Student: The target is a putative hemerythrin from Terasakiella: MSFKWQESMSVGISVVDDDHKKLIAMIEQFRGLVDTLNEKSEKEAAIELDQVFYLLHDFTKTHFRREEMIMKALKYPDVKRHVVLHQELIKQLMTAYGKFKEERTKGNLQGPINELATLLNQWIVNHILQEDLQLKRMKKPTA

The starting minibinder is: SKEEIRSKIRMYKSQLRSLENDPGGEAGKRISDEIRRFFGNPHLTIEEAKAFLRFAIRNYERMLQ

Backbone model:
Amino acid sequence: MSFKWQESMSVGISVVDDDHKKLIAMIEQFRGLVDTLNEKSEKEAAIELDQVFYLLHDFTKTHFRREEMIMKALKYPDVKRHVVLHQELIKQLMTAYGKFKEERTKGNLQGPINELATLLNQWIVNHILQEDLQLKRMKKPTA
Amino acid sequence: SKEEIRSKIRMYKSQLRSLENDPGGEAGKRISDEIRRFFGNPHLTIEEAKAFLRFAIRNYERMLQ
Repeated sequence: MSFKWQESMSVGISVVDDDHKKLIAMIEQFRGLVDTLNEKSEKEAAIELDQVFYLLHDFTKTHFRREEMIMKALKYPDVKRHVVLHQELIKQLMTAYGKFKEERTKGNLQGPINELATLLNQWIVNHILQEDLQLKRMKKPTA
Repeated sequence: SKEEIRSKIRMYKSQLRSLENDPGGEAGKRISDEIRRFFGNPHLTIEEAKAFLRFAIRNYERMLQ
């Protein structure tokens, strides 16, 4: 299932919304590569997936740092829990990518790629559509 | 923010210049080894590392548009 940005996903903070738009686009780029995997050599597909995953991982860390700084500045009540959630999500992504790299050396490409794509979709639902959207409903203290 | 994206572009461009000018120097080796470790590919060539850095630059530049 593909995701597109919709206004109902807005958390009321434009720079966070912009990051979420970019994250969704990068995850859909990764999914697009997975969906066209059989149209490419395995080497070509692995290179493109590595490159897109690197950038997704790099931008995610930047986004999480920015989101945490904004939450702290606005004195949101759940910042510590959100920081722990972000750390766990990065760990999950790197563990799944490590498994993909390991299985790739054994010639197993399709299964681990599908698992990684599934994790990225769950990440959209759990983080953007559930955890970050709650920021819109929280009472923000005036700084 | 766009400034953070520009900062990343500057960083990747600096890394690309290091690999173009002196790939065997201390900075060039550090950059290429970091890329090799992330991808789990110890045989990744300098030209492949440069290609990745160009890919990264293009993608972050697209985010500014």

Tutor: All structures and effects on binding here are a model's predictions, presumably reasonable but not measured.

Student: What does E4Q+A56F do to the binder?

Tutor: It is predicted to be strongly deleterious, leaving no reliable pose. Glutamine removes the charge that binder Glu4, in helix 1, pairs with target Arg66. In helix 3, phenylalanine may crowd the spot where binder Ala56 grazes target Leu55. The start remains the incumbent, the design we build on.

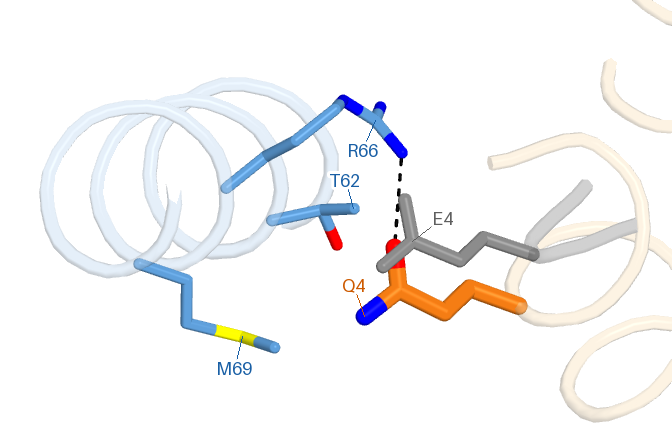
E4Q near target Thr62, Arg66 and Met69, with the old side chain gray, the new one orange and target residues blue. Only one of the repeated predictions is pictured each time, with dashes for its possible hydrogen bonds; the text follows the consensus of the predictions, so the two can differ.

Student: And K8L+F52L?

Tutor: That design ranks far lower, with no dependable placement. Binder Lys8 forms a salt bridge with target Asp58 and a hydrogen bond with target Thr62, and leucine can make neither. The binder also gives up its Phe52 ring against target Gln51 and Tyr54.

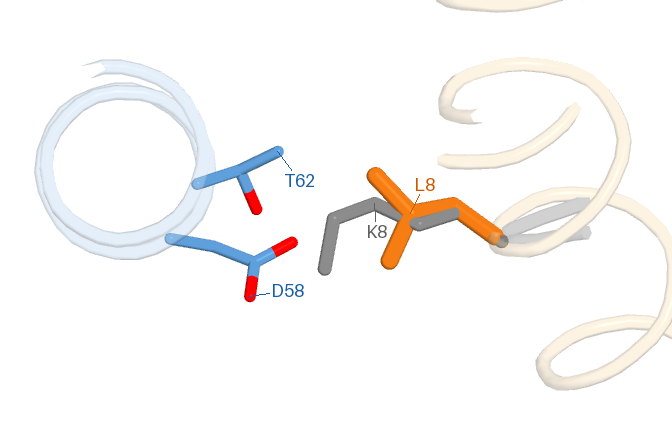
K8L laid onto the earlier pose, beside target Asp58 and Thr62.

Student: What about F39W+F52Y?

Tutor: It is a much poorer predicted binder, and its pose is uncertain. Binder Phe39, in helix 2, rests against target Asp50 and Tyr54, and binder Phe52 meets that same tyrosine. Larger, more polar rings may fit badly there.

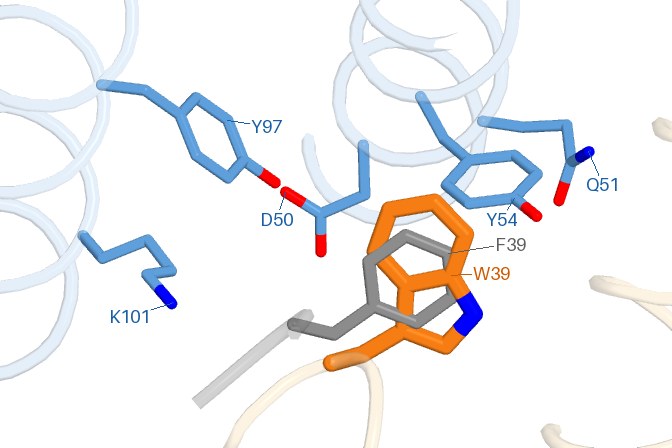
F39W among target Asp50, Gln51, Tyr54, Tyr97 and Lys101.

Student: How does A51R+F52L fare?

Tutor: It ranks higher and becomes the incumbent. Binder Leu52 still meets target Gln51 and Tyr54, so a ring seems unnecessary. Binder Arg51 brushes target Ile47 and Gln51, where alanine had no steady contact. This hints that K8L was the trouble in the earlier pairing.

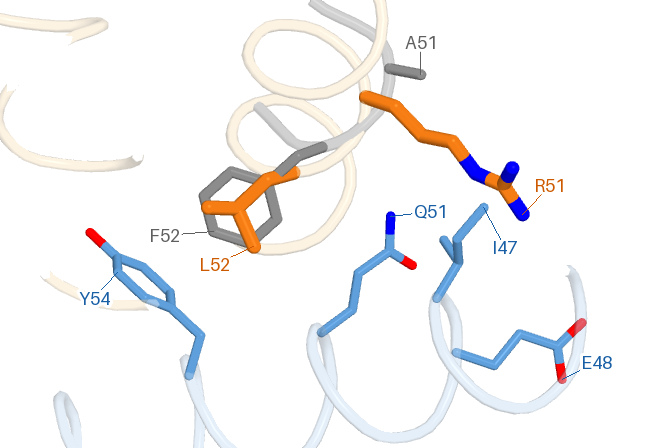
F52L and A51R with target Ile47, Glu48, Gln51 and Tyr54.

Student: What comes of F38Y+L52R+M63I?

Tutor: It is computed to be unfavorable. Binder Tyr38 adds a hydrogen bond to target His57, but binder Arg52 leaves target Gln51 and Tyr54 for a salt bridge with Asp50. Binder Ile63 keeps target Lys22 while losing Met26 and Phe59. The lost packing may outweigh the polar gains.

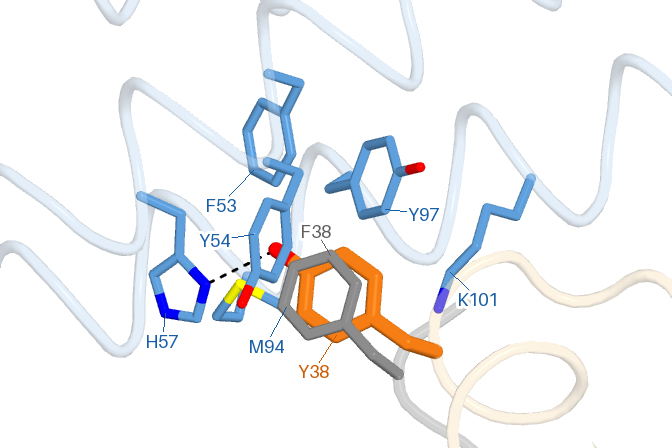
F38Y among target Phe53, Tyr54, His57, Met94, Tyr97 and Lys101.

Student: And E4L+F38L?

Tutor: It ranks far below the incumbent, without a trustworthy pose. Binder Leu4 cannot pair with target Arg66, and leucine probably underfills the site binder Phe38 occupies among target Phe53, Tyr54, His57 and Met94.

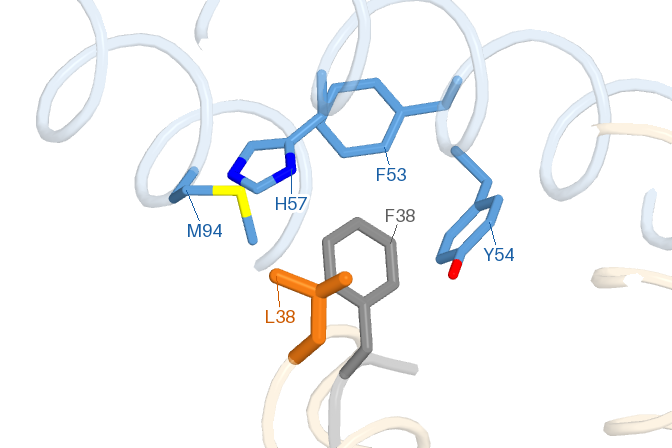
F38L with target Phe53, Tyr54, His57 and Met94.

Student: What about E4V+F39W?

Tutor: The pair is predicted to be strongly deleterious, and the binder's placement is unclear. Valine removes the charge facing target Arg66, while tryptophan may be too bulky where binder Phe39 meets target Asp50, Tyr54 and Tyr97.

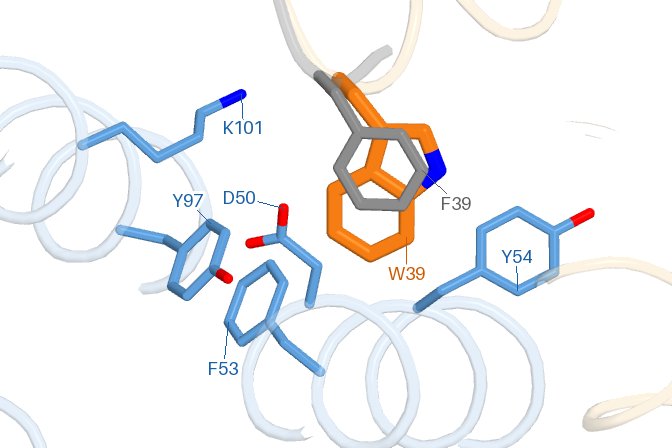
F39W beside target Asp50, Phe53, Tyr54, Tyr97 and Lys101.

Student: How does Y12F+N59S compare?

Tutor: It is a better predicted binder and the new incumbent. Binder Phe12 gives up tyrosine's hydrogen bonds to target Tyr54 and Asp58 but lies against both, suggesting that the ring matters more than the hydroxyl. The smaller binder Ser59 keeps asparagine's contact with target Leu55. These contacts don't clearly explain the gain.

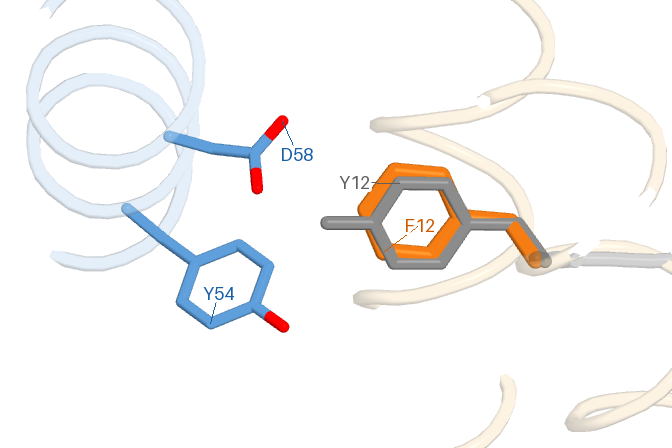
Y12F with target Tyr54 and Asp58.

Student: What does F39L+S59Q+Y60F do?

Tutor: It is computed to be highly unfavorable, with no credible pose. Binder Tyr60 hydrogen-bonds to target Asp58 and the backbone of target Phe59, which a phenylalanine side chain cannot do. The binder also loses its Phe39 ring against target Tyr54 and lengthens a side chain beside target Leu55, so the cause is ambiguous.

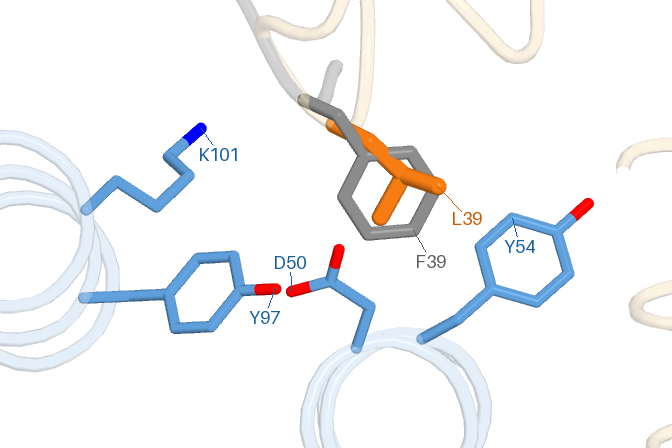
F39L near target Asp50, Tyr54, Tyr97 and Lys101.

Student: And F12H+Y60F?

Tutor: This design ranks far lower and cannot be placed reliably. The binder's Tyr60 hydroxyl is again missing, and histidine offers target Tyr54 and Asp58 a smaller, more polar ring. Either could be responsible.

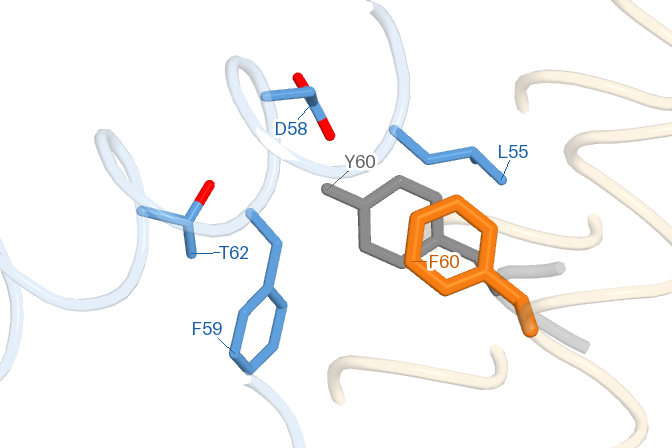
Y60F with target Leu55, Asp58, Phe59 and Thr62.

Student: What happens with E4K+E48I?

Tutor: The result is a much poorer predicted binder of uncertain orientation. Binder Lys4 would put a positive charge beside target Arg66, plausibly turning attraction into repulsion. Isoleucine also removes the charge of binder Glu48, which only skims target Lys43.

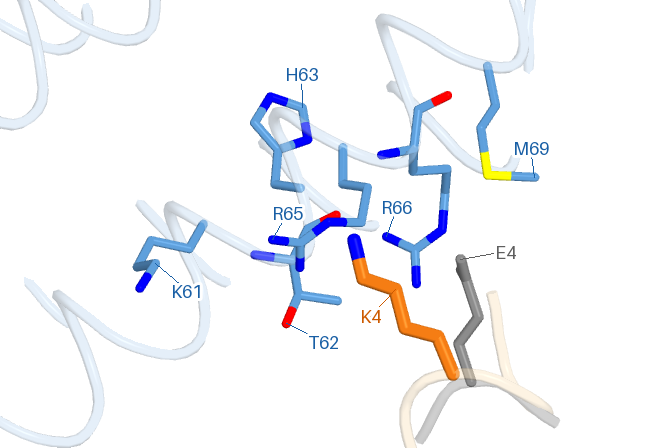
E4K laid onto the earlier pose, near target Lys61, Thr62, Arg65 and Arg66.

Student: How about E4Q+M63Q?

Tutor: It is predicted to be strongly deleterious, and no pose is convincing. Binder Gln4 cannot form the salt bridge to target Arg66. A polar amide probably also replaces binder Met63 poorly against target Lys22, Met26 and Phe59, a largely greasy patch.

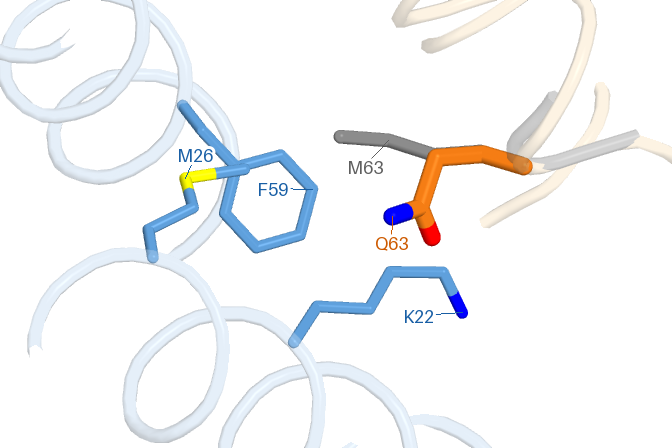
M63Q laid onto the earlier pose, beside target Lys22, Met26 and Phe59.

Student: And E4D+F38Y+A56V?

Tutor: It is predicted to be beneficial and becomes the incumbent. Binder Asp4, shorter but still acidic, keeps the salt bridge to target Arg66. Binder Tyr38 retains phenylalanine's packing, reaches target Tyr97, and adds a hydrogen bond to target His57 and a backbone one to target Lys101. Binder Val56 meets target Tyr54, where alanine had no steady contact. None earns the credit alone, and F38Y also appeared in a design that ranked lower.

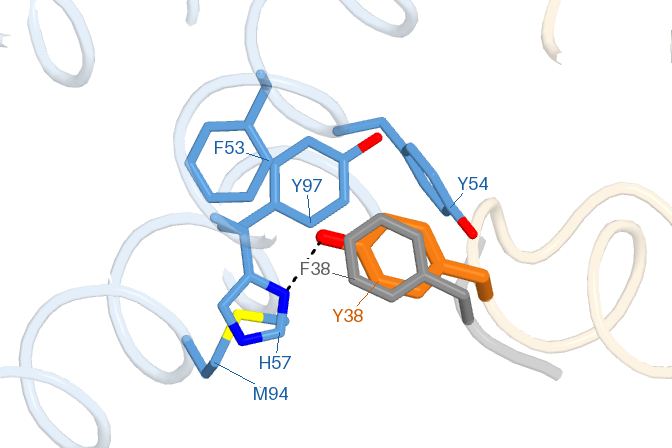
F38Y among target Phe53, Tyr54, His57, Met94 and Tyr97.

Student: What does Y38I+R51L do?

Tutor: It ranks far lower, leaving the pose in doubt. Binder Ile38 has neither a ring for the target's aromatic cluster nor a hydroxyl for its His57. Leucine also removes the salt bridge that binder Arg51 makes with target Glu44 in the incumbent.

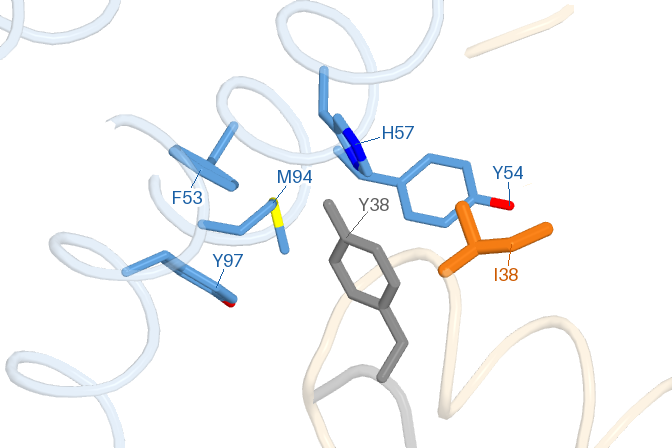
Y38I laid onto the earlier pose, with target Phe53, Tyr54, His57, Met94 and Tyr97.

Student: And Y38L+L52V?

Tutor: That pair is computed to be highly unfavorable. Of tyrosine's contacts, binder Leu38 keeps only a glancing one with target Tyr54. Binder Val52 holds target Gln51 but loses Tyr54. The whole binder seems to shift: its Asp4 loses target Arg66, while its Glu48 pairs with target Lys43 and its Leu44 meets target Ile47.

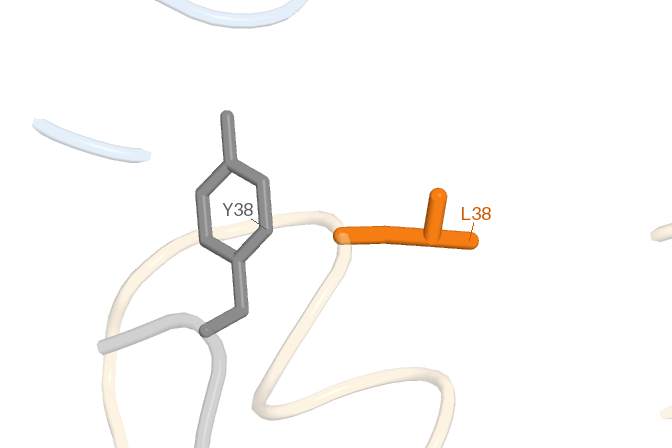
Y38L, with the old binder laid onto the new pose.

Student: What about F12W+R51K?

Tutor: It is a poorer predicted binder. Binder Trp12 keeps target Asp58 but loses Tyr54, perhaps because the larger ring sits differently. Binder Lys51 loses the salt bridge to target Glu44 and merely brushes target Gln51, so arginine's reach may matter as well as its charge.

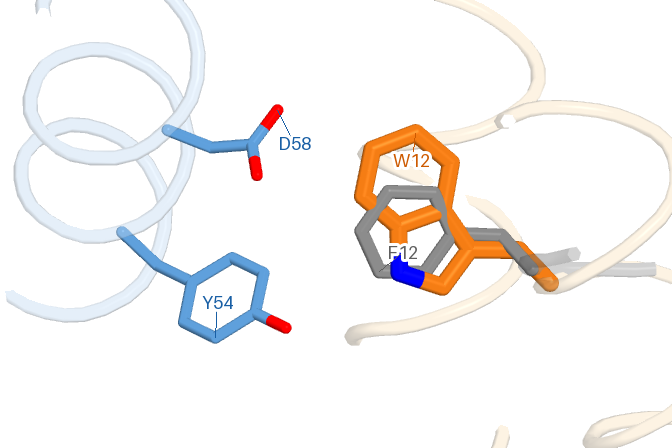
F12W beside target Tyr54 and Asp58.

Student: Which design is best overall?

Tutor: The incumbent, carrying E4D+Y12F+F38Y+A51R+F52L+A56V+N59S, ranks far higher than the start and has a confidently predicted interface: SKEDIRSKIRMFKSQLRSLENDPGGEAGKRISDEIRRYFGNPHLTIEEAKRLLRFVIRSYERMLQ

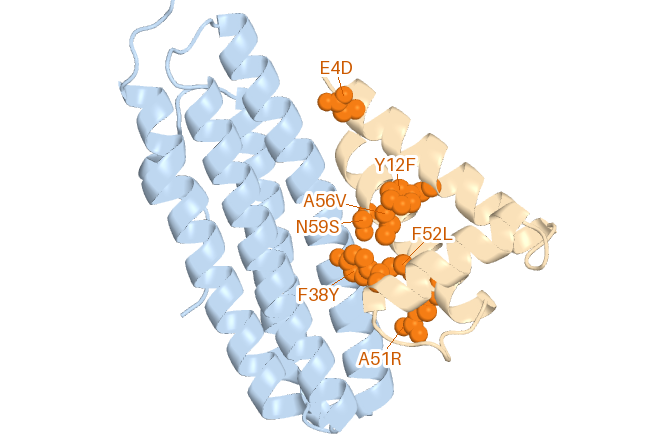
The final complex, with the target pale blue, the binder pale orange and side chains that differ from the start as orange spheres.

Student: What does this target want from a binder?

Tutor: The substitutions came in groups, so each preference is an inference. The predictions favor surrounding target Tyr54 with binder rings at 12, 38 and 39 and aliphatic side chains at 52 and 56. Phenylalanine suits 12 and 39, tyrosine or phenylalanine suits 38, and Leu52 and Val56 complete the set. Binder Phe55 and a small Ser59 cover target Leu55, while flexible binder Met63 reaches target Phe59.

Around that core, they favor an acid at binder position 4 for target Arg66, binder Lys8 and Tyr60 for target Asp58, and binder Arg51 for target Glu44. On the binder, they disfavor a neutral or positive residue at 4, aliphatic residues at 38, tryptophan at 12 or 39, losing the hydroxyl at 60, and trading packing at 52 for a salt bridge.